Target, the ricin B-type lectin domain of probable alpha-galactosidase A from Aspergillus fumigatus: CSTVIPTGIVFNTASGNCLTDENGERVGFEACRGSETQIWQVSELGYLRPLSRTSHCLTGGSQASVQLCTEQKNQQWAYAITGILKNEHTEMCLTEGTGISQCGFERDSQVFGLPSGVDIKP

Starting antibody Fv, numbered sequentially along each chain: VH: QVQLQQSGPRLVRPSQTLSLTCAISGDSLSSRSVLASWIRQSPSRGLEWLGRTSFGPGGYDDYAVSVKSRITVNPDTSRNQFTLQLNSVTPEDTALYYCARDDLASPIPPMVFYYWGQGTLVTVSS VL: QSALTQPASVSGSPGQSITISCTGTSSDVGSLLLVSWYQQHPDKAPKVLLYEVSNRPSGVSSRFSGSKSGNTASLTISGLQAEDQADYHCSSLDHSNGTVFGGGTKLTVL

Co-folded model of the target and the binder:
């Protein structure tokens, strides 16, 4: 068995933009450049850590952010076969543009590709 | 079957604008972005990505630093086409020009050039 | 000068395995986790062989494999065949230029 954590880009399948660790606690979507701010480690428990700050986790609240990892449910994300990333605390979906929004069935902004080998377990 | 068909002139004089068109067939460019690029190839520089545009909401345009001041890549969704305009050409712009696109509808990440046009050799000569 | 360095040429005999390297030489080159490899026969457009280091698109032979160690990605062709004679290019994302390609490697099958 491999112990390598799946690592790569998280991209919106409609726009082609990459999830990006921005200044401060901000996160957004930008043109893909392959920088460490756009390379994410995805654990099997659903924590997403940018290589630019591996002690920090993608965090859901009233908006999406990157904060120090606490490993609580607001930093845990479920990945459905439809491509959505749903926050285990807020029950809302990662969304390009608004950051976090209600999960919906016509949401090009909410469908993402993840690194090869990702297998998030419930 | 997706196919990319290129058209445009093969000889351009220095200081003029190089314009090429790439027509996409075999795929519907509806609600999902297709990121479309121009890439050129010369013996001295090898393959050189020049720029990209998108067909669809939320996509982005981007250009290589080396040509950013002279290049425009424009989509034409109604004709399933995209164009290259490269202004103020010099003989160093002589190259084989390709259009290429990715395939965001599959698990293949952006900027992987899955489909390519046939190539157009453009000579810039006075 | 490309920010991705490849050997200019490599050769092998039918049935052998060969490896082509692609080394990032600039801090502007993005992660080699996103390396792609392209095969280009004479007078043809490139064809993608691998993406994200080692993933094969549908229709690409399992004789083509990829790996990465540190700043170097590698394409390995096992069971070398005459039709493998071609140019091979690596590519990656670049912080400034979107995508950057290596200089290309001419593979000769002896």
């Amino acid at each position: 068995c491999s112990t390598v954590i799946p690592t790569g880009i998280v991209f919106n399948t409609a726009s082609g933009n990459c999830l990006t660790d921005e200044n401060g606690e901000r996160v957004g979507f930008e043109a893909c450049r392959g920088s460490e701010t756009q390379i994410w480690q995805v654990s099997e428990l659903g924590y997403l850590r940018p290589l630019s700050r591996t002690s920090h986790c993608l965090t859901g609240g009233s908006q999406a952010s990157v904060q120090l990892c606490t490993e609580q449910k607001n930093q845990q994300w479920a990945y459905a076969i439809t491509g959505i990333l749903k926050n285990e605390h807020t029950e809302m979906c990662l969304t390009e543009g608004t950051g976090i929004s209600q999960c919906g069935f016509e949401r090009d902004s909410q469908v993402f590709g993840l690194p090869s080998g990702v297998d998030i377990k419930p | 079957q997706v196919q990319l068909q290129q058209s445009g002139p093969r000889l351009v004089r220095p200081s003029q604008t190089l314009s090429l068109t790439c027509a996409i067939s075999g795929d519907s460019l509806s609600s999902r972005s297709v990121l479309a690029s121009w890439i050129r190839q010369s013996p001295s520089r090898g393959l050189e990505w020049l720029g990209r545009t998108s067909f669809g909401p939320g996509g982005y345009d981007d250009y290589a630093v080396s040509v950013k001041s002279r290049i425009t890549v424009n989509p034409d969704t109604s004709r399933n086409q995209f164009t290259l305009q490269l202004n103020s050409v010099t003989p160093e712009d002589t190259a084989l020009y390709y259009c290429a696109r990715d395939d965001l509808a599959s698990p293949i990440p952006p900027m992987v050039f899955y489909y390519w046009g046939q190539g157009t050799l453009v000579t810039v000569s006075s | 000068q490309s920010a991705l360095t490849q050997p200019a040429s490599v050769s092998g005999s039918p049935g052998q395995s060969i490896t082509i390297s692609c080394t990032g030489t600039s801090s502007d080159v993005g992660s080699l986790l996103l390396v792609s490899w392209y095969q280009q026969h004479p007078d043809k457009a490139p064809k993608v062989l691998l993406y994200e280091v080692s993933n094969r698109p549908s229709g690409v032979s399992s004789r083509f494999s990829g790996s990465k160690s540190g700043n170097t990605a590698s394409l390995t062709i096992s069971g070398l065949q005459a039709e493998d004679q071609a140019d091979y290019h690596c590519s990656s994302l670049d912080h400034s230029n979107g995508t950057v390609f290596g200089g290309g490697t001419k593979l000769t099958v002896l």

The site is mostly loops. The heavy chain covers target I9 to N17 and forms a salt bridge with R33, while the light chain meets target T7, I9, C32 to G34, I39 and S116. Antibody residues are marked heavy or light; all others are the target's.

All structures and binding changes are computed predictions, not measurements. Each mutant is compared with the parent, the best design so far.

## Mutant 1

Problem: What does heavy R32→S + G58→Y + P109→V do?

Solution: The modelled interaction gets weaker. Heavy Y58 in CDR-H2 reaches A14, S15, D108 and S109 but gives up a backbone hydrogen bond to N17. Heavy V109 loses proline's contact with F11, and the pose shifts. The new contacts apparently cannot repay these losses.

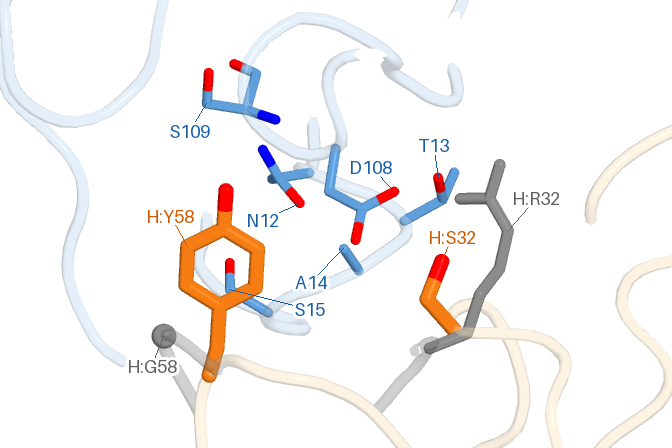
Heavy G58→Y + R32→S near A14, S15 and D108, with old side chains gray, new ones orange and target residues blue. In every panel, a dashed line is a polar contact in that particular model; only those that persist from model to model count as bonds in the text.

## Mutant 2

Problem: How does heavy S31→Y + S33→I + G58→S fare?

Solution: Predicted binding is far weaker, with no reliable pose to inspect. Isoleucine cannot reproduce the hydrogen bond from heavy S33 to the A14 backbone, which may contribute.

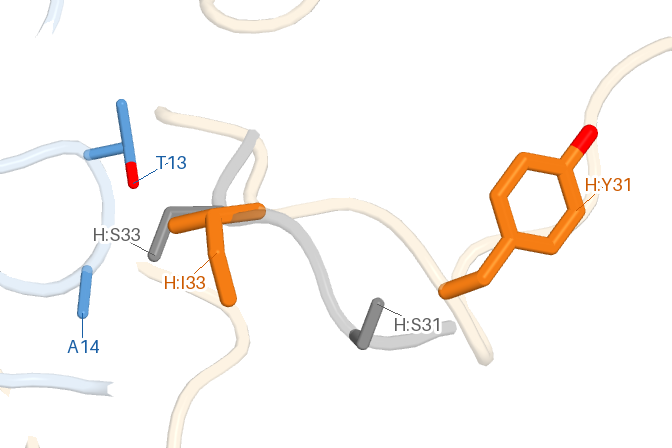
Heavy S33→I + S31→Y near T13 and A14, with the old binder overlaid on the new pose.

## Mutant 3

Problem: What follows from light L34→F + L93→T + N97→Y?

Solution: The modelled interaction becomes much weaker, and the pose is uncertain. In the parent, light L34 rests against I9 and I39, and light L93 against C32 to G34. A bulkier ring and a shorter polar group may fit these surfaces poorly.

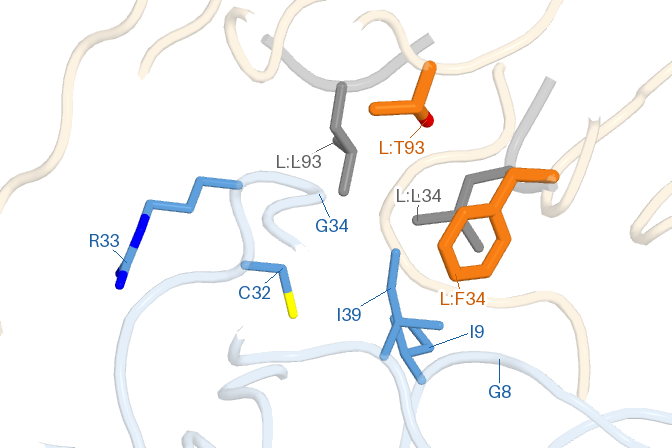
Light L34→F + L93→T beside I9, I39 and C32 to G34.

## Mutant 4

Problem: What happens with heavy G59→P + light N55→K?

Solution: The modelled interaction probably weakens. Light K55 keeps the hydrogen bond to S116, and heavy P59 loses only a glancing contact with S15. Heavy P110 leaves I9, but no cause is clear.

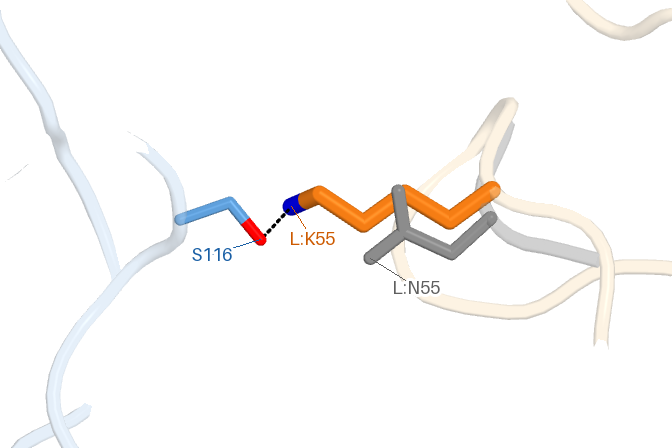
Light N55→K beside S116.

## Mutant 5

Problem: How does heavy G56→R + heavy Y60→K + light N97→E compare?

Solution: The modelled interaction gets slightly stronger, making this the parent. Heavy R56 reaches A14, which glycine did not, while heavy K60 gives up tyrosine's packing against N17 and A31. Light 97 still only grazes R33, and heavy P107 gains F11. The small gain may reflect this trade.

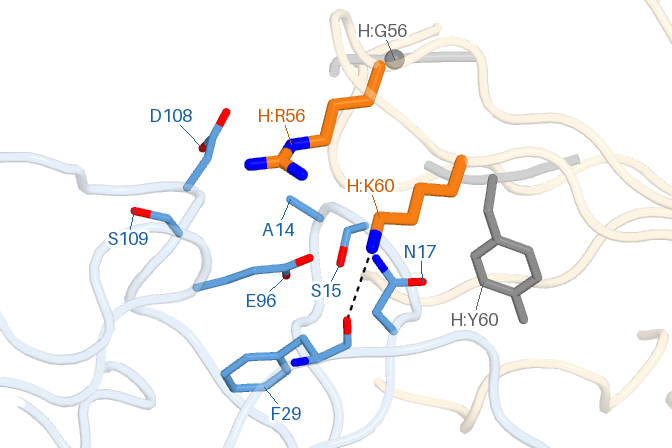
Heavy Y60→K + G56→R near A14, S15 and N17.

## Mutant 6

Problem: What does heavy S31→F + P110→L do?

Solution: Predicted binding weakens, in a different pose. Heavy P110 sits against I9, F11, G16 and C32, whereas leucine keeps only I9 and C32. Heavy 31 makes no lasting contact either way, so losing the compact proline ring is the likelier cause.

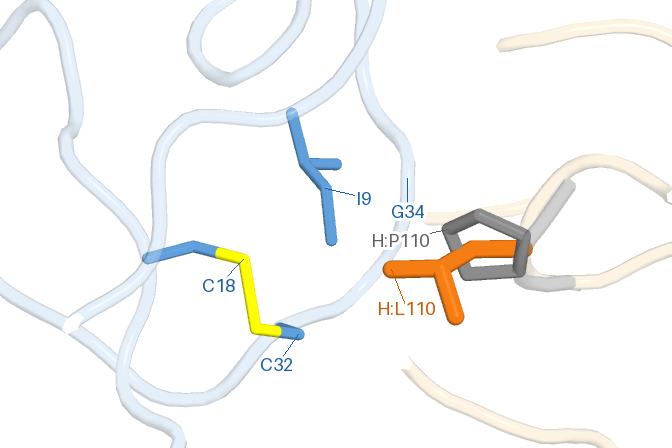
Heavy P110→L near I9 and C32, with the old binder overlaid on the new pose.

## Mutant 7

Problem: What comes of light E52→Q + N55→H?

Solution: The modelled interaction is about the same, so the parent stays. Both new CDR-L2 residues still hydrogen-bond to S116, suggesting that this serine accepts various polar partners and needs no negative charge.

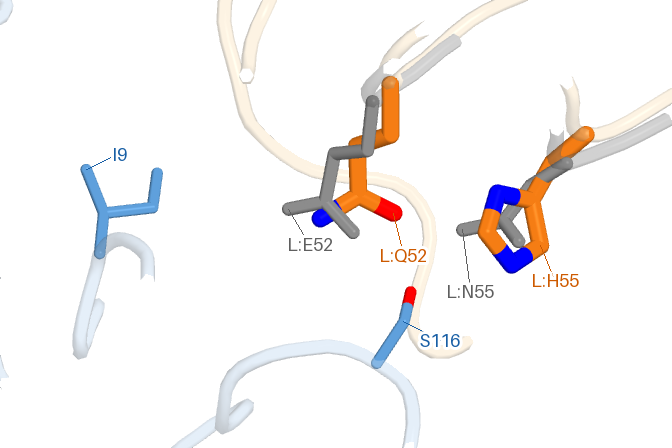
Light E52→Q + N55→H near I9 and S116.

## Mutant 8

Problem: How does light N55→K + H95→E fare?

Solution: A weaker modelled interaction results. Light K55 loses the S116 hydrogen bond. Light E95 keeps S35 and adds a backbone bond to R33, but light S31 releases G34 and I39. The losses seem to dominate.

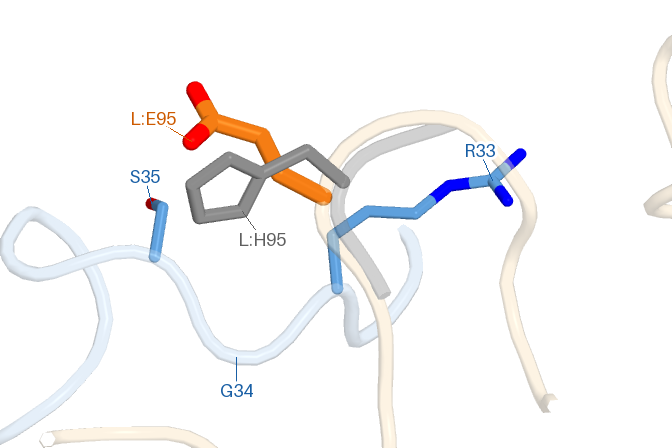
Light H95→E beside R33, G34 and S35.

## Mutant 9

Problem: What happens with heavy R32→N + light D94→Y + light S96→I?

Solution: Predicted binding hardly changes, and the parent stays. All three original residues only brush the target, which may explain the tolerance. Light I96 gains a backbone bond to R33, while light S31 loses its bond to G34.

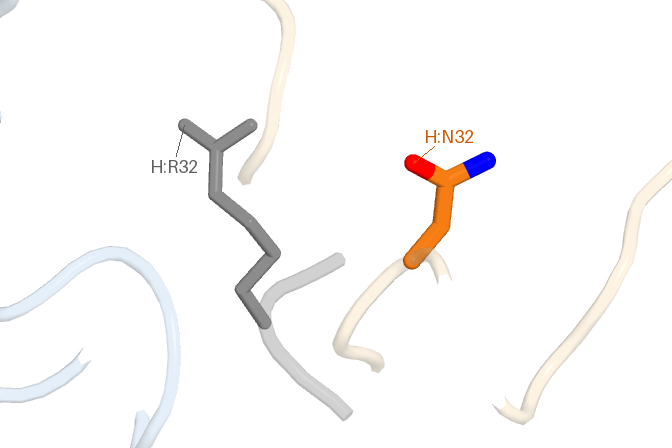
Heavy R32→N, with the old binder overlaid on the new pose and no target residue close enough to draw.

## Mutant 10

Problem: What follows from light N55→K + H95→S?

Solution: The modelled interaction gets weaker. Light S95 trades S35 packing for a backbone bond to R33, and light K55 touches S116 without hydrogen-bonding. Lysine, shared with mutants 4 and 8, is the suspect, though it is not tested alone.

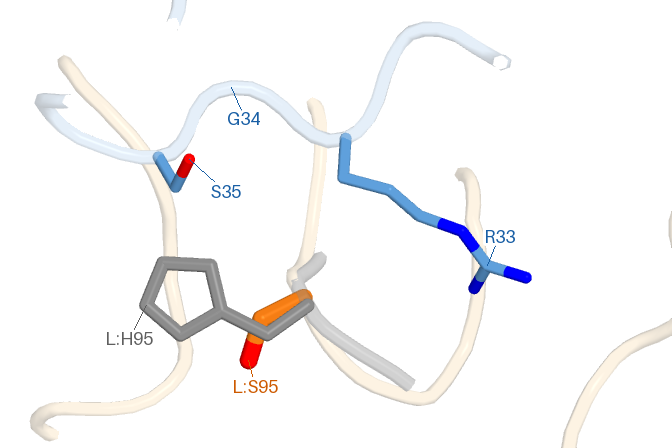
Light H95→S beside R33, G34 and S35.

## Mutant 11

Problem: How does heavy R32→E + heavy P107→N + light L33→M compare?

Solution: The modelled interaction holds roughly level, leaving the parent in place. Heavy E32 brings a like charge near D108, and heavy N107 loosens contact with F11. Light M33 keeps T7 and adds L51, perhaps compensating.

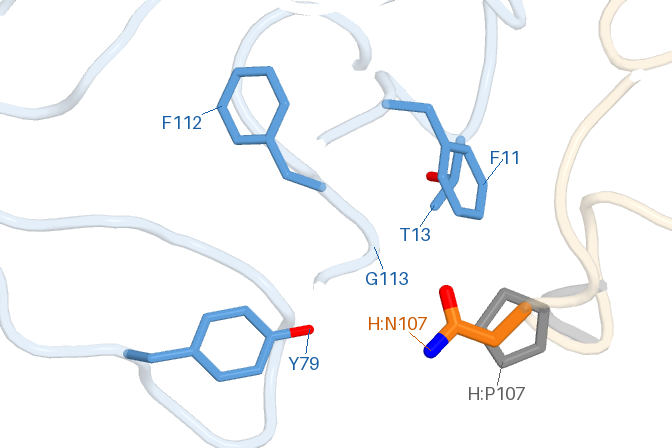
Heavy P107→N near F11, Y79 and F112.

## Mutant 12

Problem: What does heavy L104→T + light G30→T do?

Solution: The modelled interaction gets stronger, and this becomes the parent. Heavy T104 in CDR-H3 retains leucine's packing against F11 and T13 and adds a hydrogen bond to the T13 backbone. Light T30 in CDR-L1 bonds to the G34 backbone and touches I39, taking over from light S31. Threonine's methyl and hydroxyl plausibly suit loops with exposed backbone, though either swap could carry the gain.

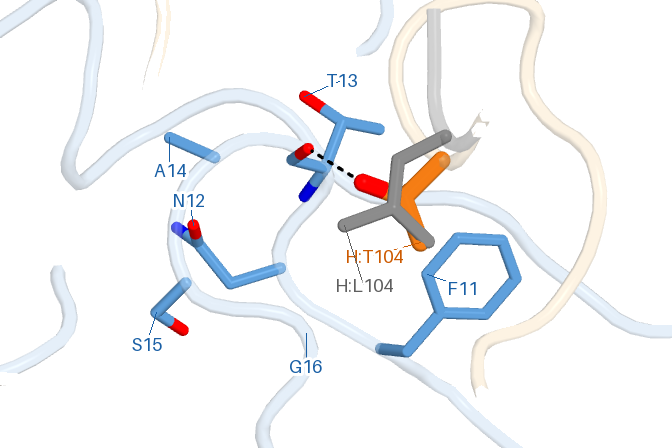
Heavy L104→T beside F11 and T13.

## Mutant 13

Problem: What comes of heavy T104→F + light T30→S + light D94→S?

Solution: Predicted binding drops. Heavy F104 touches more of the F11 loop but cannot hydrogen-bond to T13. Light S30 keeps the G34 bond yet exchanges I39 for S35. A new backbone bond from light S94 to R33 apparently does not compensate.

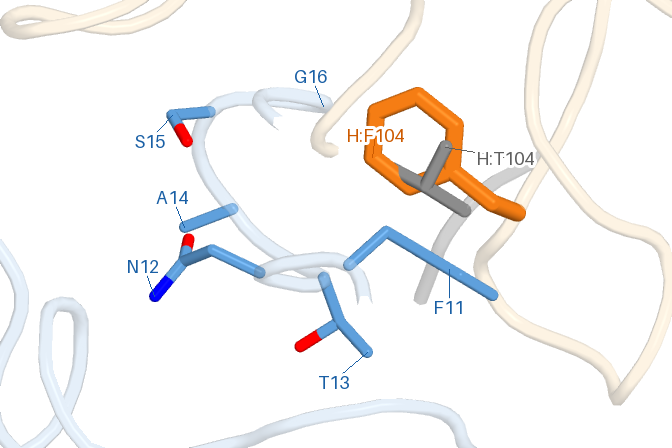
Heavy T104→F along F11 to G16.

## Mutant 14

Problem: How does heavy I108→V + P109→S + P110→I fare?

Solution: The modelled interaction is far weaker. Heavy I110 keeps proline's partners, but the pose shifts, and heavy S109 and T104 both lose their hold on F11. The paired prolines may stiffen CDR-H3 into a shape that fits this ring.

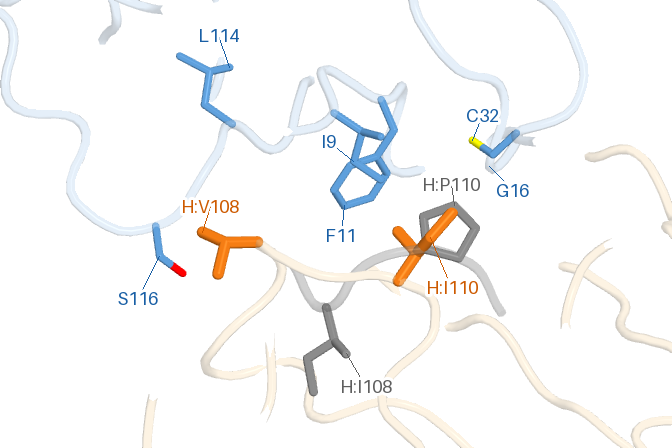
Heavy P110→I + I108→V near I9, F11 and C32.

## Mutant 15

Problem: What happens with heavy P107→F + light H95→S?

Solution: The modelled interaction strengthens, giving a new parent. Where proline met F11 and G113, heavy F107 spreads across T13, G83, V111, F112 and G113, a largely nonpolar patch suited to an aromatic ring. Light S95 trades S35 for a backbone bond to R33, as light S96 loses its own. The serine swap also appears in the unsuccessful mutant 10, so phenylalanine is the likelier, though unproven, contributor.

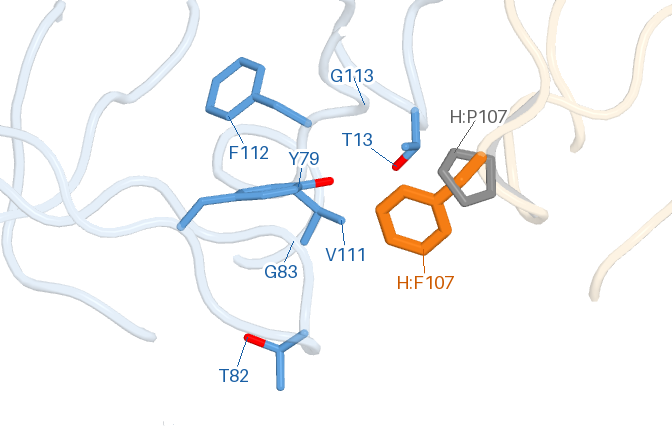
Heavy P107→F among T13, G83, V111, F112 and G113.

## Mutant 16

Problem: What follows from heavy T104→F + V112→I?

Solution: Predicted binding gets weaker. Heavy 112 has no stable contact before or after. Heavy F104 again trades the T13 bond for broader packing, while heavy P110 loses I9 and C32. Extra bulk seems a poor substitute for the hydroxyl.

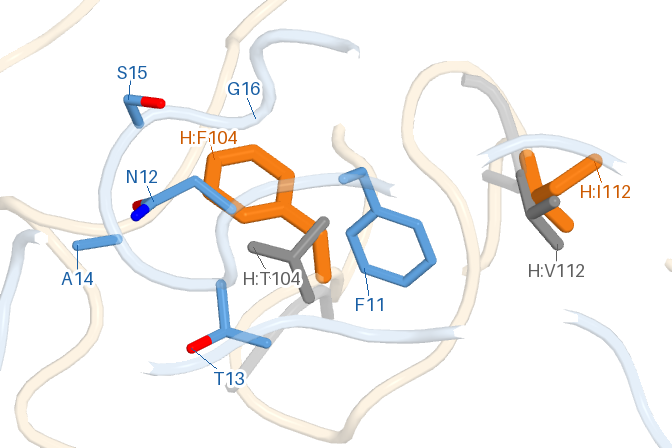
Heavy T104→F + V112→I, shown with target F11 to G16.

## Mutant 17

Problem: How does heavy V34→L + R56→G + F107→N compare?

Solution: The modelled interaction weakens. Heavy N107 only skims the area that phenylalanine covered, and heavy G56 loses arginine's packing against A14 and S15. Heavy 34 remains marginal, so either loss could be responsible.

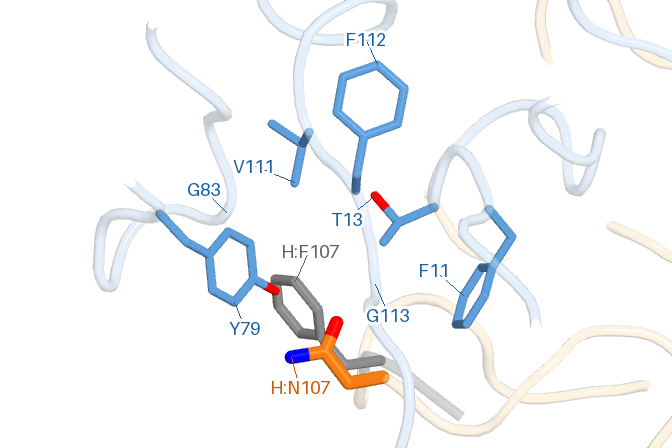
Heavy F107→N near T13, V111, F112 and G113.

## Mutant 18

Problem: What does heavy T104→L + heavy A105→D + light N55→K do?

Solution: The result is a weaker modelled interaction. Heavy L104 keeps its packing but lacks the T13 bond, light K55 loses the S116 bond, and heavy D62 loses its R33 salt bridge. Heavy 105 stays peripheral, so the missing polar links are the likely explanation.

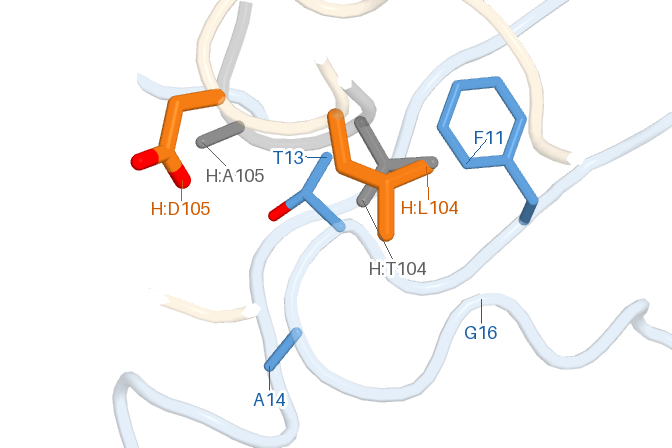
Heavy T104→L + A105→D near F11 and T13.

## The resulting design

Mutant 15 is best overall, with predicted binding far stronger than the start's. It carries heavy G56→R + Y60→K + L104→T + P107→F and light G30→T + H95→S + N97→E.

Its sequence: VH: QVQLQQSGPRLVRPSQTLSLTCAISGDSLSSRSVLASWIRQSPSRGLEWLGRTSFRPGGKDDYAVSVKSRITVNPDTSRNQFTLQLNSVTPEDTALYYCARDDTASFIPPMVFYYWGQGTLVTVSS VL: QSALTQPASVSGSPGQSITISCTGTSSDVTSLLLVSWYQQHPDKAPKVLLYEVSNRPSGVSSRFSGSKSGNTASLTISGLQAEDQADYHCSSLDSSEGTVFGGGTKLTVL

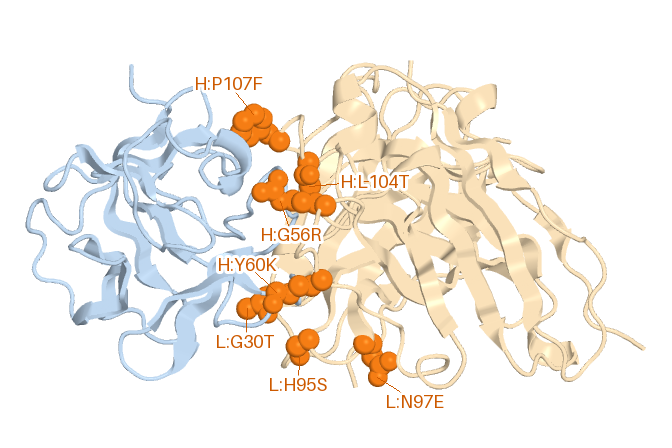
The final complex, with the target pale blue, the binder pale orange and side chains that differ from the start as orange spheres.

## What this target wants

The predictions favor a CDR-H3 with a small hydrogen-bonding threonine at heavy 104 for the T13 backbone, an aromatic ring at heavy 107 against V111 to G113, and prolines at heavy 109 and 110 around F11. Heavy R56 covers A14 and S15, and heavy D62 pairs with R33.

They also favor leucines at light 34 and 93 for packing, threonine at light 30 beside I39, and polar partners for S116 at light 52 and 55. Light S95 meets R33 through its backbone.

Since swaps come in groups, the cautions are inferences: avoid lysine at light 55, large nonpolar residues at heavy 104, and replacing the paired prolines. Broader packing that costs a hydrogen bond is often a poor trade in these models.